# Shaping a minibinder against phosphoribosylglycinamide formyltransferase

The target, phosphoribosylglycinamide formyltransferase from Actinomycetota (possibly a single domain of it): MPHPIMFDDDDPYLIRVREIALALPEATEVVAHGRPTFRCGKMFANYGGGEKGTKVRHDQSILFIPDDSERQALEEDSRFFVPAYLGAYGWLGLLLDDATDWTEVAELLDASYRQIAPKRAIAELDTR

The starting minibinder, 64 residues long: MEKLMAEFSENEQDLMFLISQVMLELDEIEILIEEKKPENEKLILEKIEHIKSMIEEYMEKMAQ

The two are predicted to dock like this:
Amino acid sequence: MPHPIMFDDDDPYLIRVREIALALPEATEVVAHGRPTFRCGKMFANYGGGEKGTKVRHDQSILFIPDDSERQALEEDSRFFVPAYLGAYGWLGLLLDDATDWTEVAELLDASYRQIAPKRAIAELDTR
Amino acid sequence: MEKLMAEFSENEQDLMFLISQVMLELDEIEILIEEKKPENEKLILEKIEHIKSMIEEYMEKMAQ
Repeated sequence: MPHPIMFDDDDPYLIRVREIALALPEATEVVAHGRPTFRCGKMFANYGGGEKGTKVRHDQSILFIPDDSERQALEEDSRFFVPAYLGAYGWLGLLLDDATDWTEVAELLDASYRQIAPKRAIAELDTR
Repeated sequence: MEKLMAEFSENEQDLMFLISQVMLELDEIEILIEEKKPENEKLILEKIEHIKSMIEEYMEKMAQ
């Protein structure tokens, strides 16, 4: 392994994220540069990131692409942060903890997935 | 004019993600240097090696 792993497979939040993300049609996990990334070809979620400005690393967070209609409201919510670098391309991060609403996480990842997935995969999701 | 993530190809996303991770490692190296703690030297070297490994891995991928 040529680079460090910035996550733990036994992390209960990562376990929940994997269950949610990998249930989406054709979704795959690729560990890239020490972080789990979730894809349907293109990336729709990454586990762990760094906060813009403060440079604080949030290893227990989920990065995703928010719906444009919700972006401003989410950015004003303290549970969310703008990721360094990736934030410039529309990504947001959600801090994960024991109070995390996992239904909300599932909704955020569904919306992120729908922004990048091919139409056939979205159609499969819609038949469920 | 901002180009949103969904508009990038898979290869563009991979490069963009690589660059973001390299920059984050560089930011952490800068912090460790500014702390001026002797124990940080090992951590700094490990992060430098991580950066080299990330870039080298990407270059190998592009050579295939």

All structures and binding effects described here were predicted by computation, and none was measured in an experiment.

The target site centred on a patch formed by Ala32, His33, Thr37, Met43, Asn46 and Leu86, which received Phe17 from the binder's first helix. On one side, the binder's N-terminal loop ran past target Lys42, Tyr89 and Trp91. On the other, acidic residues late in the first helix met target Lys55 and Arg57. The binder's second helix lay against the target's N-terminal segment.

Each round made one or more replacements in the working design, the best binder up to that point. Replacements always refer to binder positions.

## The flanks of the two helices

In round 1, the binder bearing S20R/M23L/M54I/E57M was predicted to engage the target far less tightly than the starting design. Binder Ser20 had rested on target Leu86, Met23 on target Tyr85 and Met54 on target His33, while Glu57 was peripheral. The variant could not be placed reliably. A long, charged arginine may have fitted poorly in the serine's space, but its effect was not isolated.

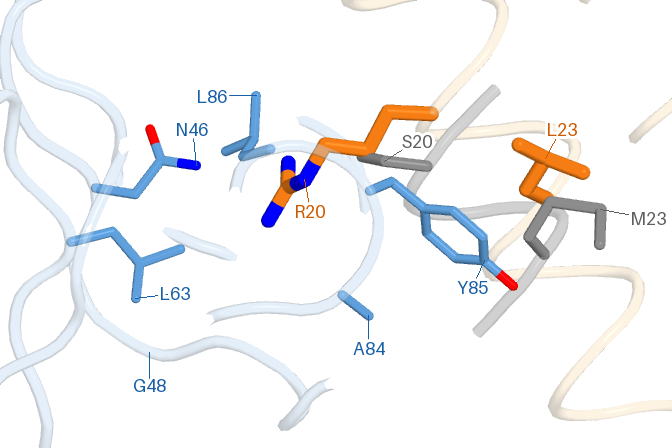
S20R and M23L near target Tyr85 and Leu86, with old side chains in gray, new ones in orange and target residues in blue. Dashes in these pictures mark polar contacts in a single prediction; the text goes by what most predictions agree on, which may be fewer bonds.

Round 2 tried A6Y/S9W/L18Q/S53M, and the computed effect on affinity was severely detrimental. Binder Ala6 and Ser9 had lain near target Lys42, Leu18 against target His33 and Ser53 against target Pro2. No dependable complex emerged. Large rings in place of small loop residues could have caused crowding, although the helix replacements may also have contributed.

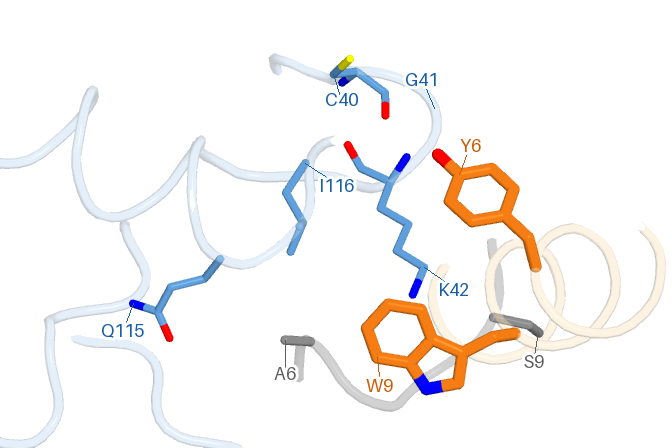
A6Y and S9W near target Lys42 and Gln115, with the variant laid onto the earlier design's pose.

In round 3, E25G/E57K seemed to hurt predicted binding. Binder position 25 made no lasting target contact before or after. The new Lys57 formed a hydrogen bond to target His3, but binder Gln21 lost its own to target Arg35. Glycine tends to destabilize helices and may have loosened the turn carrying Gln21.

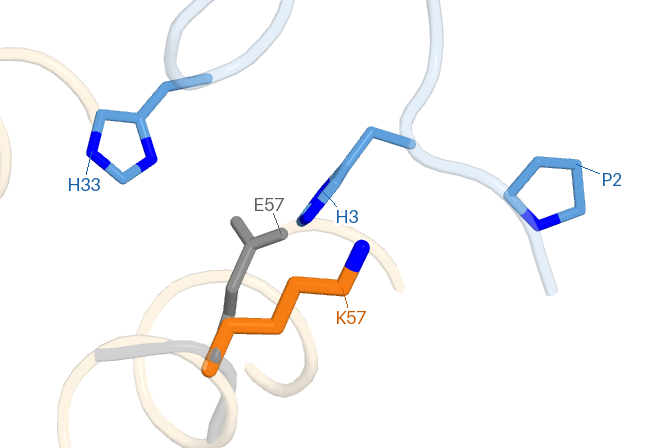
E57K beside target Pro2, His3 and His33.

## The N-terminal loop and its neighbours

Round 4 introduced F8L, which appeared to leave predicted affinity about the same and was not kept. Like phenylalanine, leucine lay against target Tyr89 and preserved the backbone hydrogen bond to target Lys42. This loop position apparently did not require an aromatic ring.

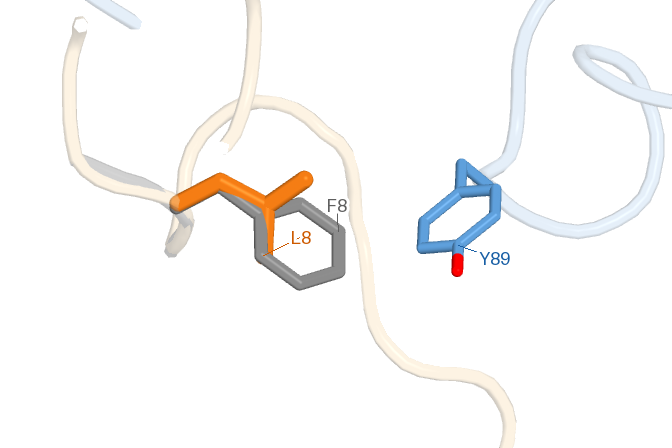
F8L beside target Tyr89.

Carrying K3N in round 5, the binder was impaired in modelled binding. Binder Lys3 had only grazed target Tyr89, whereas asparagine touched target Ile65 and hydrogen-bonded to target Gln115. These added contacts did not explain the loss.

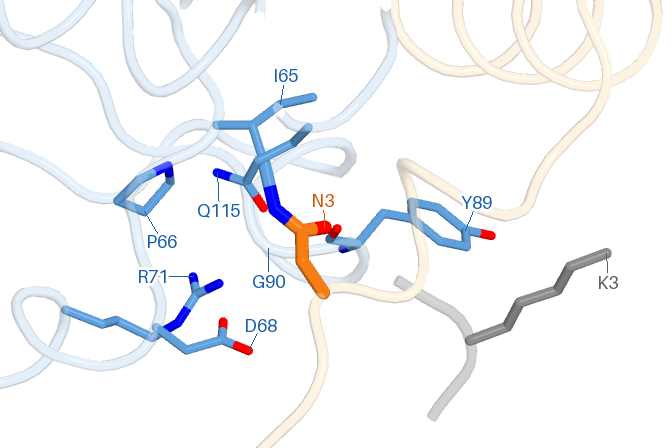
K3N near target Ile65, Tyr89 and Gln115, with the old binder laid onto the new pose.

In round 6, the binder bearing M5F was predicted to hold the target more tightly than the working design. Methionine had contacted target Tyr89 and Trp91. Phenylalanine kept both, along with the main-chain hydrogen bond to Tyr89, and also reached target Met43, Ile65 and Leu86. Its broad, rigid ring probably filled this hydrophobic surface more completely. M5F was carried forward.

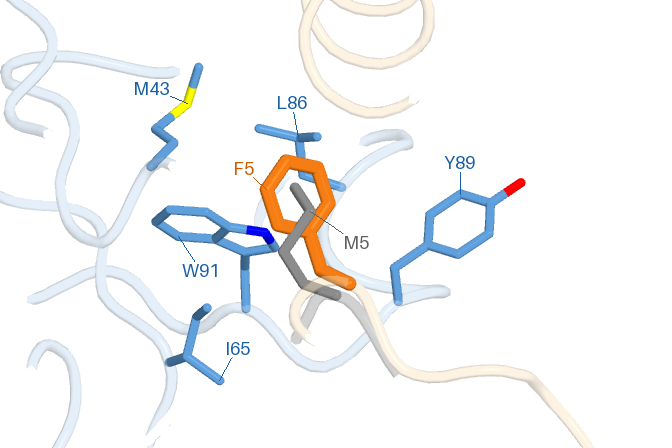
M5F among target Met43, Ile65, Leu86, Tyr89 and Trp91.

The expected effect of A6I/M23E in round 7 was detrimental. In the loop, position 6 exchanged contact with target Gln115 for Ile116. In the first helix, Glu23 scarcely reached target Tyr85, where methionine had rested. Binder Met16, Ile19 and Ser20 now met that ring, Leu24 left it, and Asp27 lost its salt bridge to target Lys55. A charge in place of a nonpolar contact may have shifted the helix.

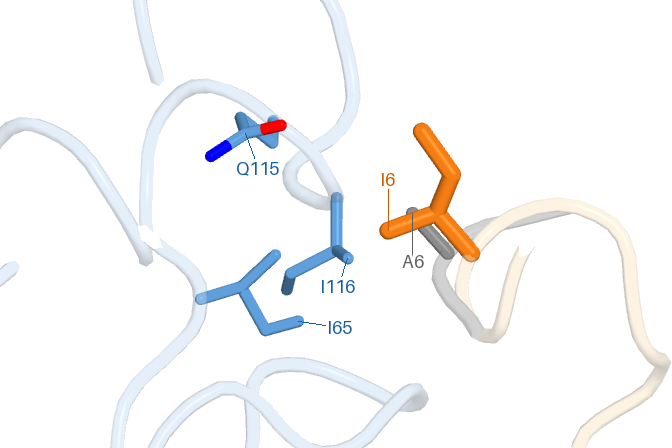
A6I near target Ile65, Gln115 and Ile116.

In round 8, E10Y/Q13E/E30Q/E57D seemed to hurt predicted binding badly, leaving no trustworthy placement. Binder Glu10 had lain on target Gly41 and Lys42, Gln13 had hydrogen-bonded to the backbone of target Met43, and Glu57 to target His3. Glu30 had no steady partner at this stage. Glutamate lacks glutamine's hydrogen-bond donor, making Q13E one plausible cause among several.

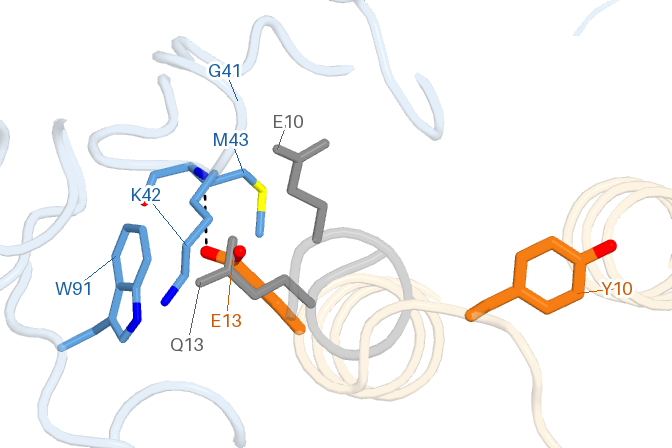
Q13E and E10Y near target Gly41, Lys42 and Met43.

Round 9, F8Y/E28D, registered as probably neutral for computed affinity and was set aside. Binder Tyr8 reproduced the phenylalanine's contacts, and the shorter Asp28 still formed a salt bridge with target Arg57. Elsewhere, binder Leu24 gained contact with that arginine while Phe5 lost target Ile65, so gains and losses may have cancelled.

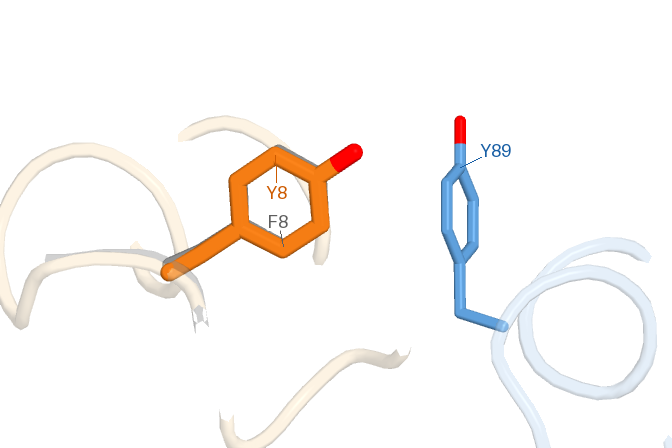
F8Y beside target Tyr89.

## The central patch around target His33

Carrying F5Y/E10S/F17H/D27H in round 10, the binder was greatly impaired in predicted binding, and its position on the target became uncertain. Binder Phe5 and Phe17 had both made extensive nonpolar contacts, which more polar rings may have suited poorly. The replacements also removed the acids beside target Lys42 and Lys55, so no single cause could be assigned.

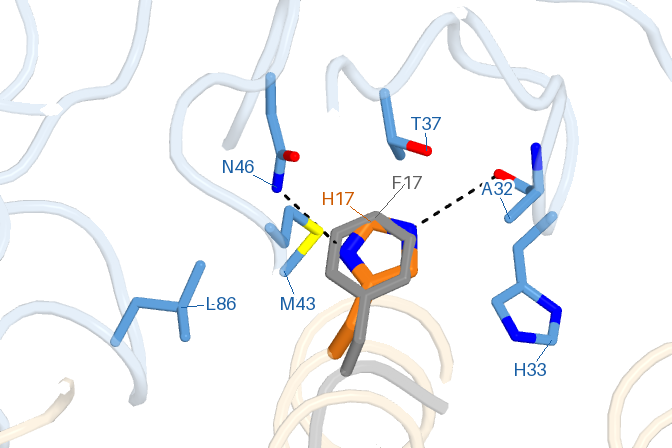
F17H among target Ala32, His33, Thr37, Met43, Asn46 and Leu86.

In round 11, the binder bearing A6T/M16I/F17Y/L18F was modelled as engaging the target more tightly than the working design. Binder Thr6 kept its backbone bond to target Lys42 and contacted target Ile65 and Ile116 instead of Gln115. Binder Ile16 stayed on target Tyr89, and Tyr17 kept the same neighbours in the central patch. Binder Phe18 settled against target His33, which leucine had by then only brushed.

Better packing may have outweighed the losses, which included the salt bridge from binder Asp27 to target Lys55. No replacement could be credited alone, and all four were carried forward.

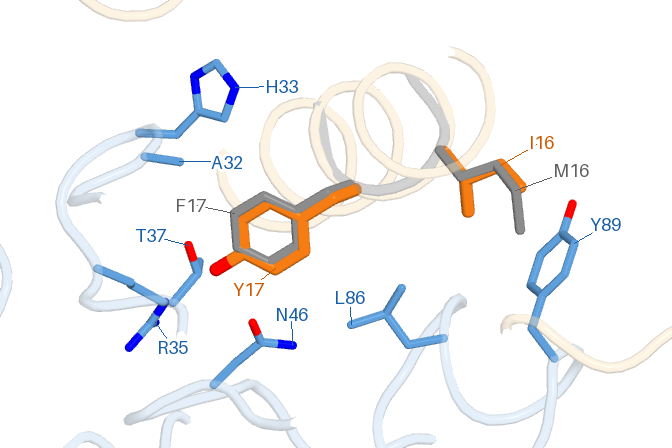
F17Y and M16I near target His33, Asn46, Leu86 and Tyr89.

Round 12 swapped the adjacent rings with Y17F/F18Y, and the predicted effect on affinity was detrimental. Both positions kept their target partners, so the contacts offered no explanation. The result suggested that a hydroxyl was useful at binder position 17, unwelcome at 18, or both.

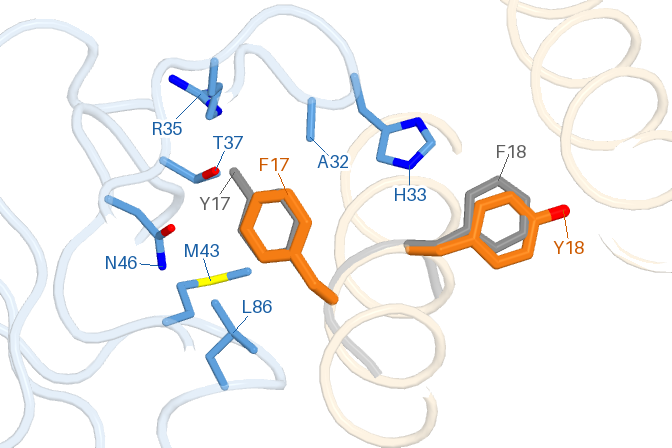
Y17F and F18Y near target His33, Arg35, Thr37 and Asn46.

In round 13, F18P seemed to damage modelled binding severely, and no credible bound arrangement was found. The replacement removed the ring that had covered target His33. Proline also lacks the backbone NH needed in mid-helix, so it probably distorted the segment bearing binder Tyr17.

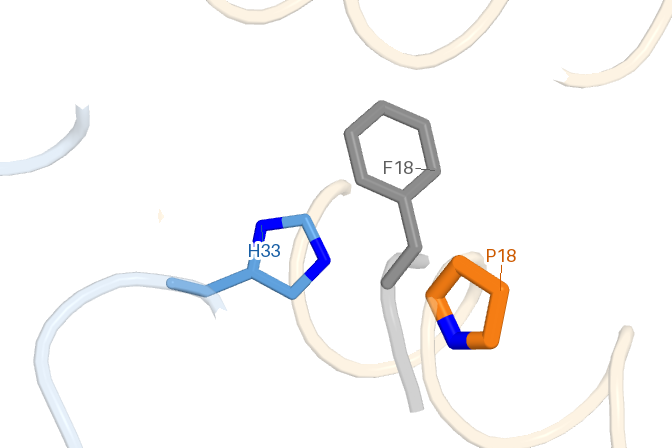
F18P beside target His33.

## The second helix and the charged rim

Round 14, I31V/H50M, registered as a gain in predicted affinity. Binder Val31 remained against target Lys55, and Met50 lay on target Pro4 as histidine had. A flexible, nonpolar methionine may have suited the proline ring better, but the unchanged partners did not reveal which replacement mattered. Both entered the working design.

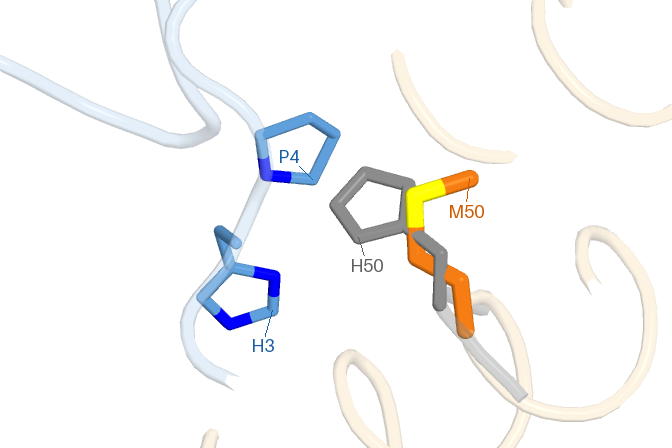
H50M beside target His3 and Pro4.

Carrying D14E/S20A/L43K/M54I in round 15, the binder was impaired in computed binding. Binder Glu14 still paired with target Arg39, Ala20 still touched target Leu86, and position 43 stayed off the interface. Binder Ile54 kept target His3 but lost His33, perhaps for lack of methionine's reach. The hydrogen bond from binder Gln21 to target Arg35 also disappeared, as did the contact between binder Leu24 and target Gly50.

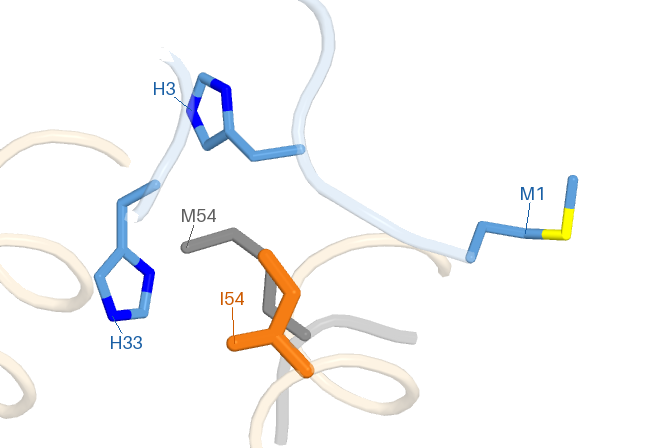
M54I near target Met1, His3 and His33.

In round 16, the binder bearing F8Y/E39D was expected to bind about as tightly as the working design, which was retained. Binder Tyr8 again preserved the contacts with target Lys42 and Tyr89, and neither acid at binder position 39 engaged the target consistently. This reinforced the view that position 8 was tolerant.

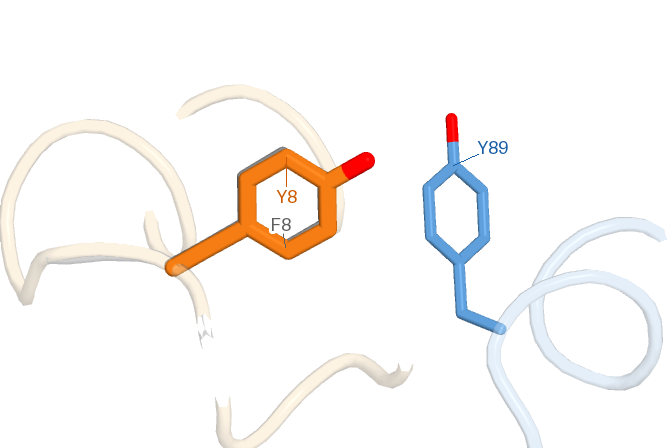
F8Y next to target Tyr89.

Round 17 combined E10D/D14L/Y17F/E30R, with a strongly detrimental effect on predicted affinity. Binder Asp10 gained a salt bridge to target Lys42, but Leu14 gave up the one to target Arg39. Binder Arg30 put a positive charge near target Lys55, where glutamate had formed an ion pair. Binder Phe17 lost target Thr37, Asn46 and Leu86, and the loop's backbone bonds to target Lys42 vanished. Poorer charge matching at both ends of the helix probably contributed.

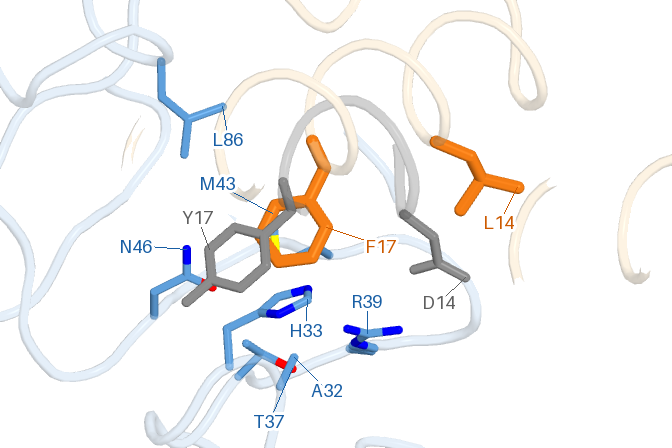
Y17F and D14L near target His33, Thr37, Arg39 and Met43.

Round 18, F18V/E28Q, registered as a loss of computed affinity. Binder Val18 still touched target His33, though valine offers less surface than phenylalanine. Neutral Gln28 traded the salt bridge with target Arg57 for a hydrogen bond to the backbone of target Lys55. Either replacement could have accounted for the decline.

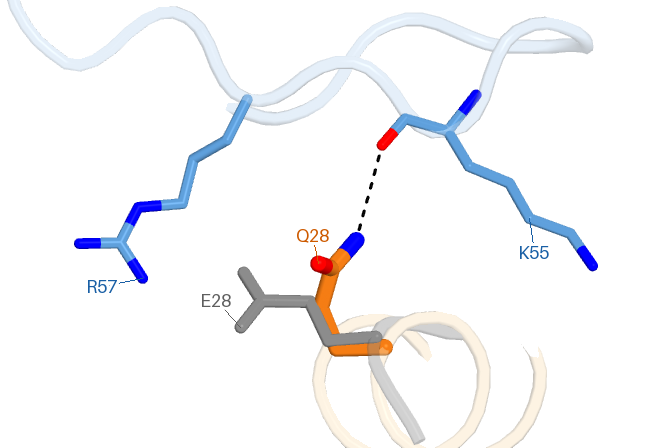
E28Q near target Lys55 and Arg57.

Carrying D14E alone in round 19, the binder was impaired in predicted binding. The salt bridge to target Arg39 survived, but binder Phe5 lost target Met43, and binder Thr6 and Phe8 lost their backbone bonds to target Lys42. Accommodating the longer acid may have displaced the loop. This replacement could therefore also have contributed to the outcome of round 15.

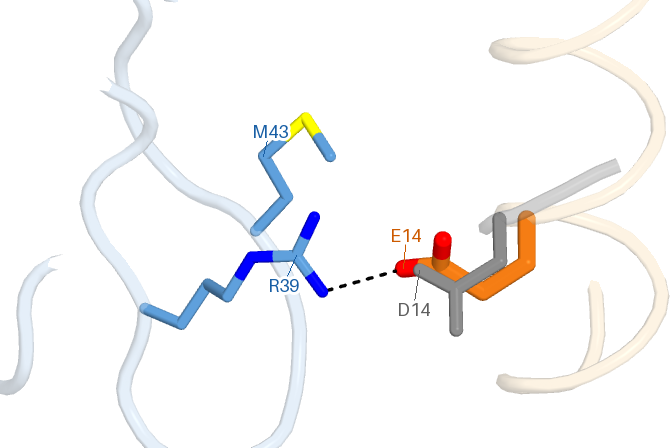
D14E beside target Arg39 and Met43.

## The interface as a whole

The best design was that of round 14, which carried M5F/A6T/M16I/F17Y/L18F/I31V/H50M. It was predicted to bind far better than the starting design, and its interface was modelled with confidence.

Its sequence: MEKLFTEFSENEQDLIYFISQVMLELDEIEVLIEEKKPENEKLILEKIEMIKSMIEEYMEKMAQ

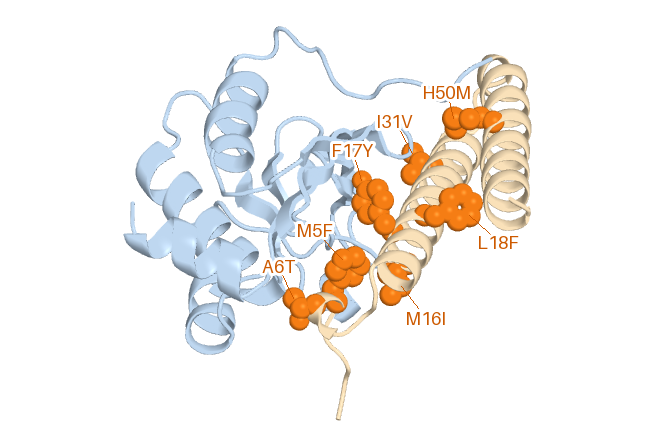
The final complex, with the target in pale blue, the binder in pale orange and side chains that differ from the start as orange spheres.

The predictions favored aromatic anchors in two places. In the binder's loop, Phe5 covered target Met43, Ile65, Tyr89 and Trp91, and it gave the only gain traced to a single replacement. In the first helix, the preferred pairing was Tyr17 in the central patch with Phe18 against target His33. Binder Thr6, Ile16, Val31 and Met50 belonged to favorable combinations, while position 8 accepted phenylalanine, leucine or tyrosine.

Around these anchors, the predictions favored acids facing the target's basic residues: binder Asp14 at target Arg39, an acid at binder position 28 for target Arg57, and binder Asp27 and Glu30 near target Lys55. Length mattered at position 14, where aspartate was preferred, but apparently little at 28.

They disfavored proline at binder position 18, glutamate at 14 and asparagine at 3. With less certainty, because these came in combinations, they also argued against glycine within the first helix, charges at 20 or 23, a positive residue at 30, isoleucine in place of Met54, and large rings at 6 and 9.